Researcher: The target is a DUF1579 family protein from an unclassified Piscinibacter: MANASAPHPGPAHRRLDVFVGGWQMTGRQFETSFGPAAPVQARERYDWLPGGFFLVHRFDGKLGEQDMACIEVIGPDGAGGYFQHAFYNDGLAMHWRAQERDGRWTIEGDWPAQPQPVRVRCTVRFAAGNRSRHAVWERSSDGRDWQTFWDVTATRQDPRE

The starting nanobody, numbered sequentially rather than by an antibody scheme, is: QVQLVESGGGLVQAGGSLRLSCAASGNILNLYIMGWYRQTPGSQRELVATIEIDRYSDAGNTNYVDSVKGRFTISGDNAKNTVYLQMSSLKPEDTAVYYCNLRMTSKFFGIEFNYWGQGTQVTVSS

Structure prediction before any mutation:
């Protein structure tokens, strides 16, 4: 018997559908005070947790010779945006905030801790047909001067290959 | 979040020794720097000693302010996320509140995390 009164994911959850599936990522890490310039290559996968309320993202990549891995959980935050709770293979656990407007996604975090405050943002745009997306990651200590550290493009993997 | 708990301070006569401990708990990255700073009333905190810690390696670089070289030794116990400051040949000018510090940087995002303990008093009498 169908449970007609059970809650269902809504339009905010469905906006995340654009990410679902597998992706091959390529691009550049720029030289910064915290790391050298390097090529970026990665594989990603986004899958719905059964029920359709939370999207699970897995990332496995190389930044030059350095391995980076991440798992994150994404869902609506109840205030018109999205939370992203991420766990990295260096032990870092982070909470990112994301918003979507007209197909453009902005992901951000802000750490006002001493000795230097840090803000990080990522702007994501999808190409027509949603077969690729471009993401630019930037950081700033003052919110005025932003330094790009990743410029990457992810393209959908063809499952028949 | 990280918490730091200092212990081992107290009153000691000049020429004596004390051992400070700082235990760290919480979400600590693989690579971090722990250290000790000290402060007298009306002054800025000053560096005493630091140790670089890799949780999967025994090697760690240390650094000392000149005024304590040869008298103070910083060491770590990676299994307990604890650092020690062995203070020897203490002088009255070493009297201060000693603060434990932990710093770490996300290698992926350049985000610095900087934590301080509440401090432990060291008093060196003549």
């Amino acid at each position: 018997m169908a449970n007609a009164s059970a809650p269902h994911p809504g339009p905010a959850h469905r906006r995340l559908d654009v990410f679902v599936g597998g992706w091959q990522m390529t691009g550049r890490q720029f030289e910064t005070s915290f790391g050298p310039a390097a090529p970026v290559q990665a594989r990603e996968r986004y899958d719905w947790l059964p029920g359709g309320f939370f999207l699970v993202h897995r990332f496995d990549g190389k930044l030059g010779e350095q391995d980076m891995a991440c798992i994150e959980v994404i869902g609506p935050d109840g205030a018109g945006g999205y939370f992203q709770h991420a766990f990295y293979n260096d032990g870092l656990a982070m909470h990112w905030r994301a918003q979507e407007r007209d197909g453009r996604w902005t992901i951000e975090g802000d750490w006002p801790a001493q000795p230097q405050p840090v803000r990080v943002r990522c702007t994501v745009r999808f190409a027509a047909g949603n077969r690729s997306r471009h993401a630019v990651w930037e950081r700033s200590s003052d919110g005025r001067d932003w330094q790009t550290f990743w410029d990457v493009t992810a393209t959908r993997q063809d499952p028949r290959e | 979040q990280v918490q730091l708990v200092e212990s081992g301070g107290g009153l000691v006569q000049a020429g004596g020794s004390l051992r400070l401990s700082c235990a760290a708990s919480g979400n600590i990255l693989n690579l971090y720097i722990m250290g000790w700073y000290r402060q007298t009333p009306g002054s800025q905190r000053e560096l005493v000693a630091t140790i670089e810690i890799d949780r999967y390696s025994d090697a760690g670089n240390t650094n000392y302010v000149d005024s304590v070289k040869g008298r103070f030794t910083i060491s770590g116990d990676n299994a307990k996320n604890t650092v020690y400051l062995q203070m020897s040949s203490l002088k009255p000018e070493d009297t201060a509140v000693y603060y434990c510090n932990l710093r770490m940087t996300s290698k992926f995002f350049g985000i610095e995390f900087n934590y301080w303990g509440q401090g432990t008093q060291v008093t060196v009498s003549s």

Modeller: Every structure and outcome here is a computed prediction, not a measurement.

Researcher: Would swapping the starting nanobody, our reference, for the N30Y/F109W mutant improve binding?

Modeller: No, a setback is predicted. In CDR1, Y30 still rests against target D90 but loses the backbone hydrogen bond that N30 made. In CDR3, W109 stays among the target's aromatic residues, trading L92 and M94 for W111 and W150. Either the lost bond or the larger ring could be responsible.

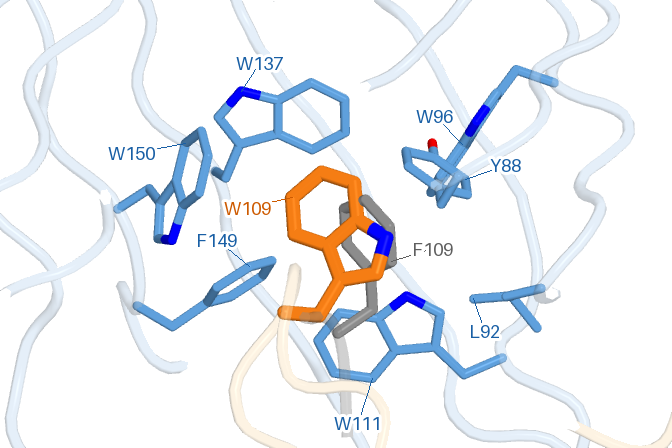
F109W, with the old side chain gray, the new one orange, and target residues including Y88, W96 and W150 blue. Only one of the repeated predictions is pictured each time, with dashes for its possible hydrogen bonds; a bond that most other predictions lack is treated as absent in the text.

Researcher: Does L29A improve, impair or maintain binding?

Modeller: It is predicted to improve it, and this mutant becomes the reference. In CDR1, L29 lay against target D90, G91 and L92, whereas alanine keeps only L92. That target leucine now meets binder M104 instead of F109 and F113. A smaller side chain may let the loops settle better around it.

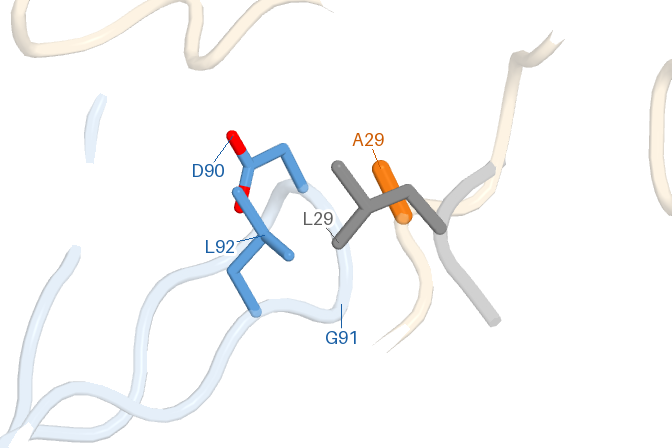
L29A beside target D90, G91 and L92.

Researcher: Is S106K/F108Y predicted to be an improvement on the reference?

Modeller: Yes, and both CDR3 mutations are carried forward. S106 only grazed target D90 and L92. Lysine forms a salt bridge with D90 and lies along Y88, L92 and M94, a patch suited to its charged tip and hydrocarbon stem. Y108 keeps target M68 and Y88, exchanges N89 for L63, and adds a backbone hydrogen bond to W150. The credit cannot be divided between the mutations.

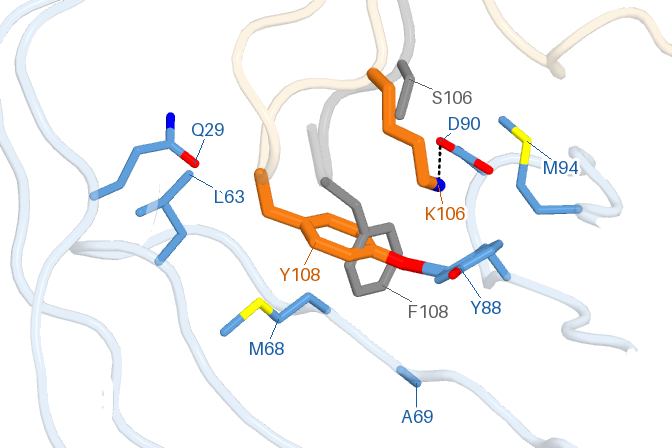
S106K and F108Y among target residues including M68, Y88, D90 and M94.

Researcher: Does the I53L mutant still hold onto the target as well as before?

Modeller: No, it is predicted to hold on far less well. Neither isoleucine nor leucine at this CDR2 position makes a consistent contact with the target, so the contacts do not explain the loss.

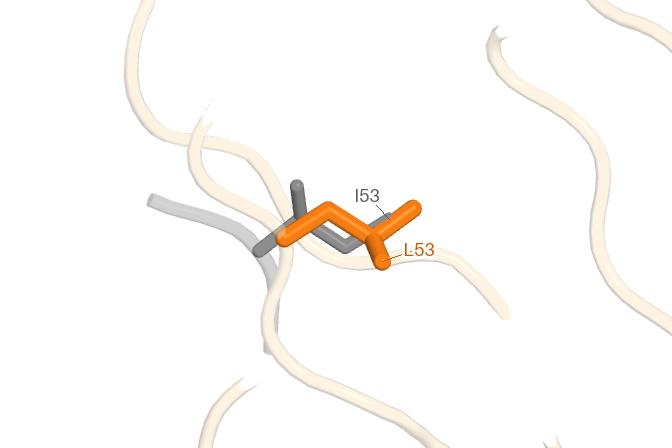
I53L, with no target residue near enough to draw.

Researcher: Should G110E/F113V be avoided?

Modeller: Yes, predicted binding drops sharply, and no reliable pose emerges. In CDR3, G110 brushed target Q29, T32, F34 and R139, while F113 rested on M94 and W111. Glutamate adds bulk and charge, and valine removes an aromatic ring from a hydrophobic patch. Either might cause the loss.

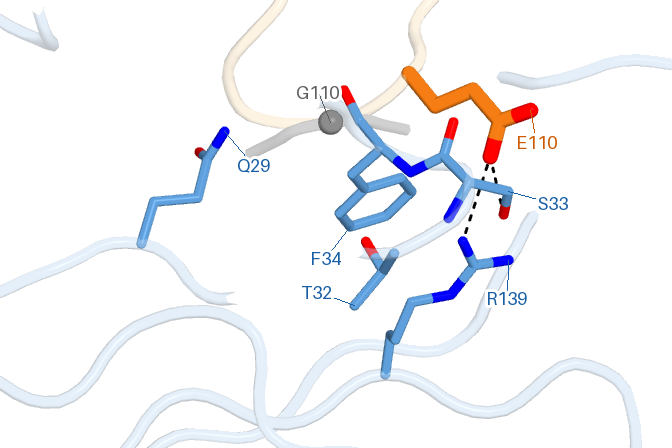
G110E near target Q29, T32, F34 and R139.

Researcher: Is binding diminished in the I111Y/Y115D mutant?

Modeller: Yes, greatly diminished in the prediction, with the nanobody's placement uncertain. In CDR3, I111 sat against target V118, and Y115 lightly touched P112 and A113. Tyrosine may be too large for the isoleucine's space, or aspartate may suit its nonpolar surroundings poorly.

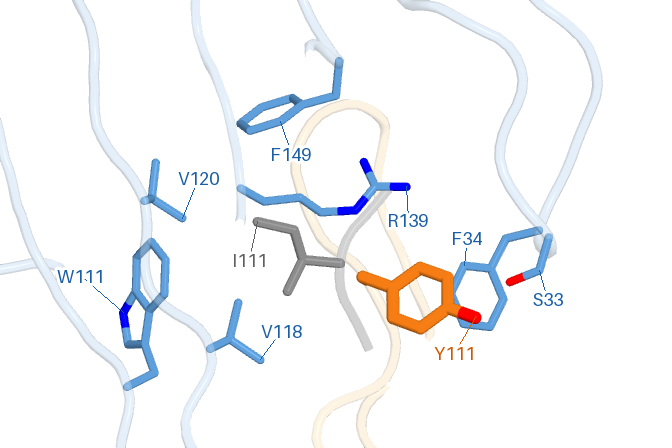
I111Y overlaid on the reference pose, near target W111, V118 and V120.

Researcher: Would replacing the reference with Y108K/Y115P improve our hit?

Modeller: No, a large setback is predicted, without a dependable pose. Binder Y108 lay against target L63, M68 and Y88, a largely nonpolar surface that may disfavor a charge. Y115 made little contact, but proline there could distort the base of CDR3. These effects cannot be separated.

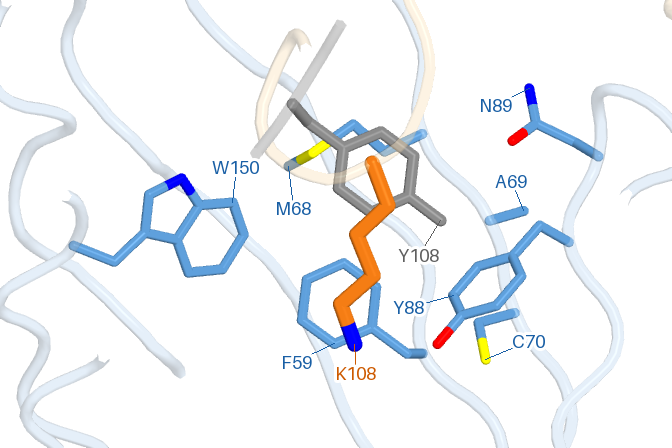
Y108K with target residues including M68, Y88 and W150.

Researcher: What is the estimate for A29K/Y115G: improved, impaired or maintained binding?

Modeller: Severely impaired binding is expected, and the complex cannot be modelled confidently. Lysine puts a long, charged chain where binder A29 met target L92. Glycine removes the ring that skimmed target P112 and A113 and may loosen the backbone. Either could contribute.

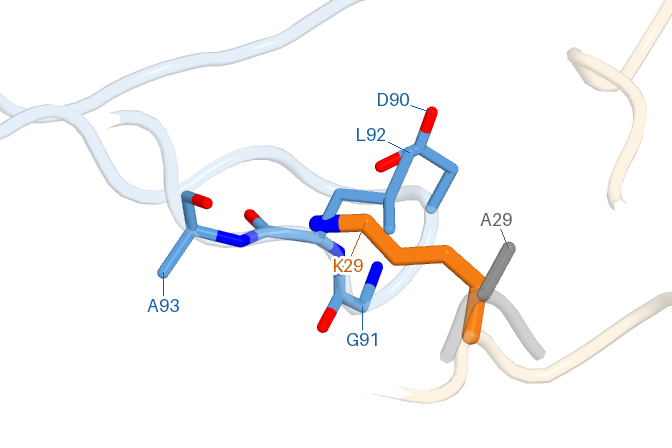
A29K overlaid on the reference pose, beside target D90, G91, L92 and A93.

Researcher: Is G110Y/F113Y predicted to improve on the reference?

Modeller: No, it is a long step backward, with no trustworthy pose. A large ring replaces binder G110, which sat lightly by target F34 and R139. At 113, a polar hydroxyl joins the ring that met target M94 and W111. Burying that hydroxyl could be costly, but neither mutation is isolated.

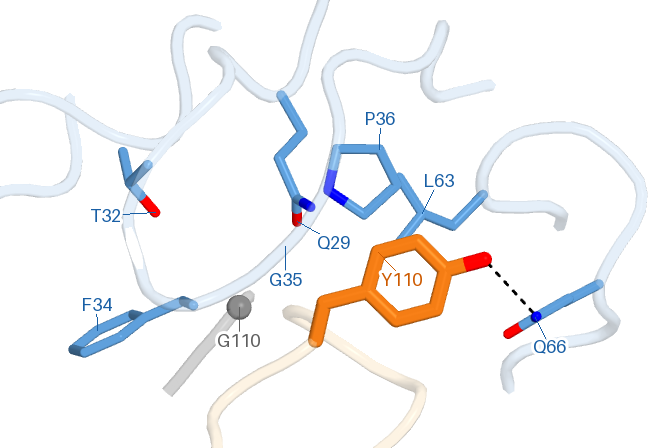
G110Y among target residues including Q29, F34 and L63.

Researcher: Does the A29P mutant keep its hold on the target?

Modeller: No, its predicted hold is far weaker, and its position is unresolved. Binder A29 touched target L92. Proline is also small and nonpolar, but it restricts the backbone and lacks an amide hydrogen, so CDR1 may lose the shape that fits there.

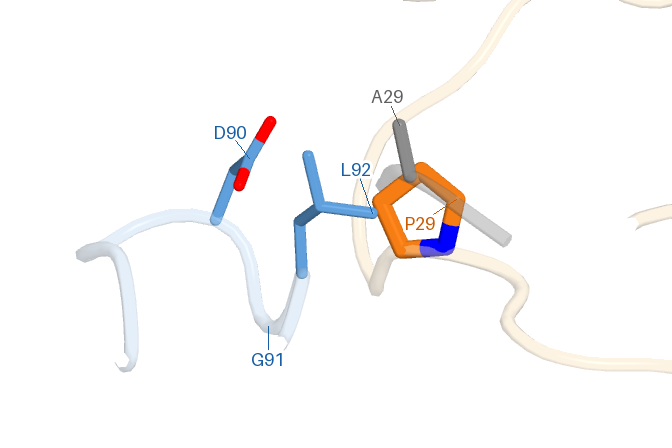
A29P next to target D90, G91 and L92.

Researcher: Is I28D/K107A a combination to avoid?

Modeller: Yes, modelled binding falls steeply, leaving no convincing pose. I28 in CDR1 grazed target G91 and L92, and K107 in CDR3 made a backbone hydrogen bond to target Q29, which alanine could in principle keep. Both mutations make the binder more negative, possibly a drawback near target D90, but the contacts give no clear cause.

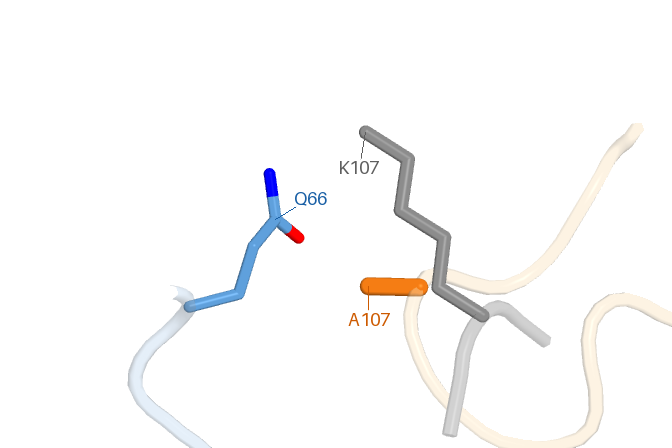
K107A overlaid on the reference pose, beside target Q66.

Researcher: Does E112P/N114I diminish binding?

Modeller: Yes, by a large predicted margin. Locally, little changes in CDR3: P112 still meets target F34, and I114 keeps the backbone hydrogen bond with Q114, though not the packing. Elsewhere, binder K106 loses its salt bridge to D90 and its contact with Y88, and A29 leaves target L92. Those losses may outweigh new hydrogen bonds from binder K107 and Y108.

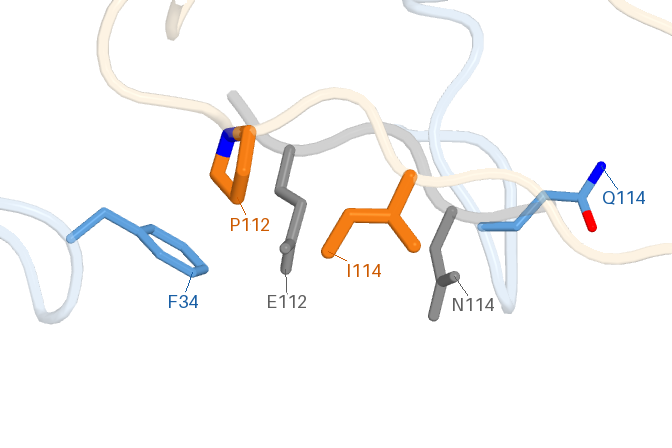
E112P and N114I with target F34 and Q114.

Researcher: Would moving to Y108M/G110F give us a better binder?

Modeller: No, it is predicted to be a lateral change, so the reference stays. M108 keeps target M68 and Y88, loses L63, and rests against W150 without the hydrogen bond. F110 gains packing with target Q29, F34 and F149 and a backbone hydrogen bond to R139. Gains and losses may cancel. A ring can apparently fit at 110, so bulk alone is a poor explanation for the earlier losses there.

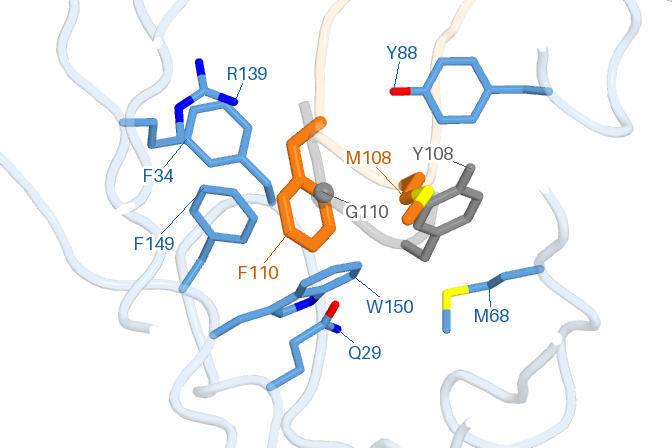
Y108M and G110F among target residues including F34, M68, R139 and W150.

Researcher: Is Y56N/Y108Q likely to improve, impair or maintain binding?

Modeller: The prediction is improved binding, and both mutations join the reference. Position 56 in CDR2 has no persistent target contact with either residue. Q108 lies against target M68 and W150, giving up L63, Y88 and the hydrogen bond to W150. Binder F109 gains a backbone hydrogen bond to R139, while E112 leaves target F34. The slimmer glutamine may help CDR3 settle, but Y56N could matter indirectly.

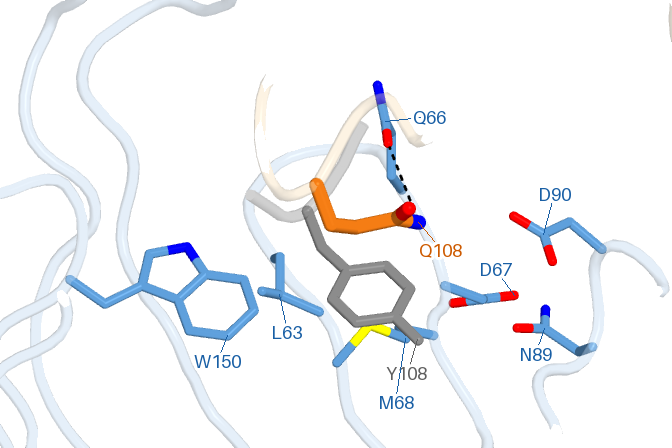
Y108Q near target residues including L63, M68 and W150.

Researcher: Is I111P predicted to be an improvement?

Modeller: No, it is a major step backward, and no pose is credible. Binder I111 nestled against target W111 and V118. Proline offers less hydrophobic reach and constrains the backbone, so it may both weaken that packing and bend CDR3.

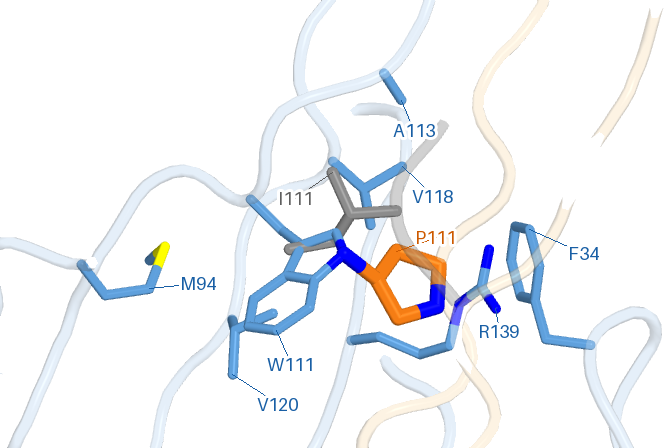
I111P among target residues including W111, V118 and V120.

Researcher: Does K106Q/N114R hold on as well as the reference?

Modeller: No, it is expected to hold on less well. Q106 keeps target L92 and M94 but loses Y88, and the salt bridge to D90 becomes a hydrogen bond. R114 only skims target Q114, where asparagine packed, and binder F109 loses target W150. This fits a preference for positive charge at 106, although N114R may share the blame.

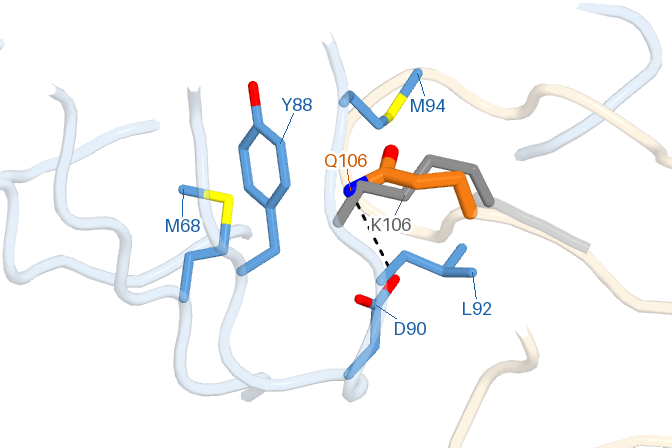
K106Q with target M68, Y88, D90, L92 and M94.

Researcher: Should we avoid F109H?

Modeller: Yes, computed binding drops heavily. Binder F109 sat among target Y88, M94, W96, W137, F149 and W150, while histidine makes no lasting contact. The pose shifts, and binder K106, Q108 and N114 lose target M94, W150 and Q114, respectively. The smaller, more polar ring probably cannot anchor the loop in this hydrophobic pocket.

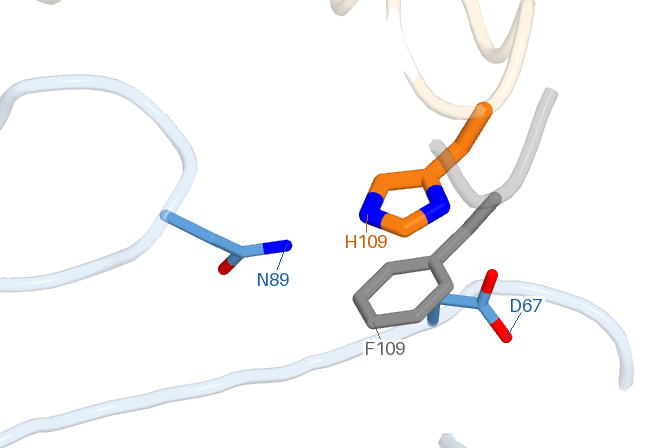
F109H, with the reference overlaid on the mutant's pose, near target D67 and N89.

Researcher: Is binding reduced in G110L/I111E?

Modeller: Yes, the predicted reduction is large, with no reliable placement. Binder G110 made a backbone hydrogen bond to target R139, and I111 met W111 and V118. A charge on that nonpolar patch is a plausible cause, though leucine at 110 is not ruled out.

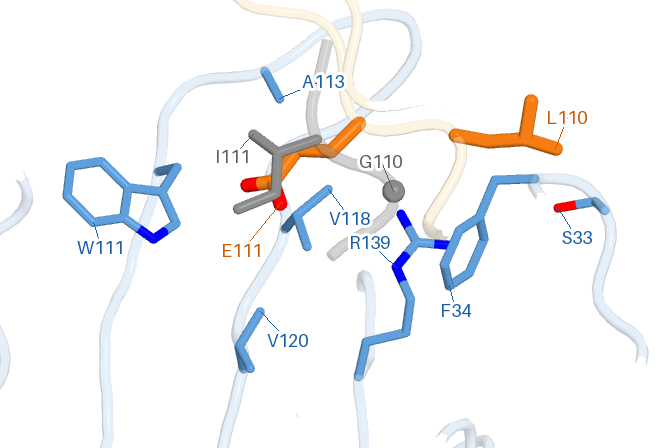
G110L and I111E overlaid on the reference pose, near target F34, W111, V118 and R139.

Researcher: Which design is best overall?

Modeller: The L29A/Y56N/S106K/F108Q mutant is predicted to bind far better than the start, with moderate confidence in its interface. Its sequence is: QVQLVESGGGLVQAGGSLRLSCAASGNIANLYIMGWYRQTPGSQRELVATIEIDRNSDAGNTNYVDSVKGRFTISGDNAKNTVYLQMSSLKPEDTAVYYCNLRMTKKQFGIEFNYWGQGTQVTVSS

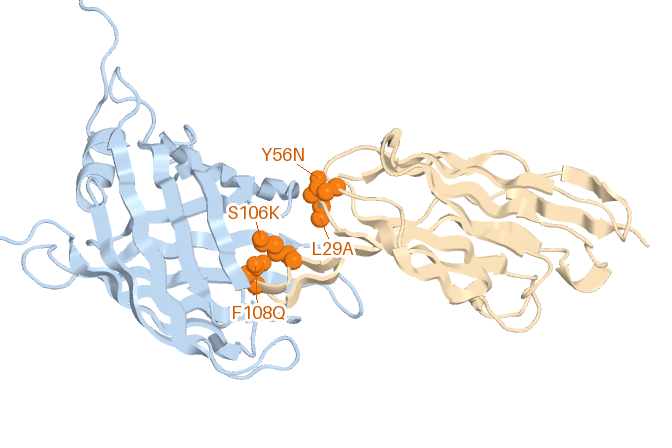
The whole final complex, with the target pale blue, the binder pale orange and the mutated side chains as orange spheres.

Researcher: What does this target want from a binder?

Modeller: The predictions favor an interface carried by CDR3. Binder F109 fills the target's aromatic pocket, I111 covers W111 and V118, and F113 adds a ring against W111. At binder 106, they favor lysine, which pairs with target D90 while lying along Y88, L92 and M94, though it is never tested alone. Binder 108 accepts several uncharged side chains against target M68, with glutamine in the best design. In CDR1, small A29 suits target L92, beside the backbone hydrogen bond from N30 to target D90.

The clearest things to avoid in the binder are histidine at 109, proline at 29 or 111, and the unexplained I53L. Evidence from paired mutations also argues, less directly, against charge at 29 or 111 and against replacing F113 or Y115.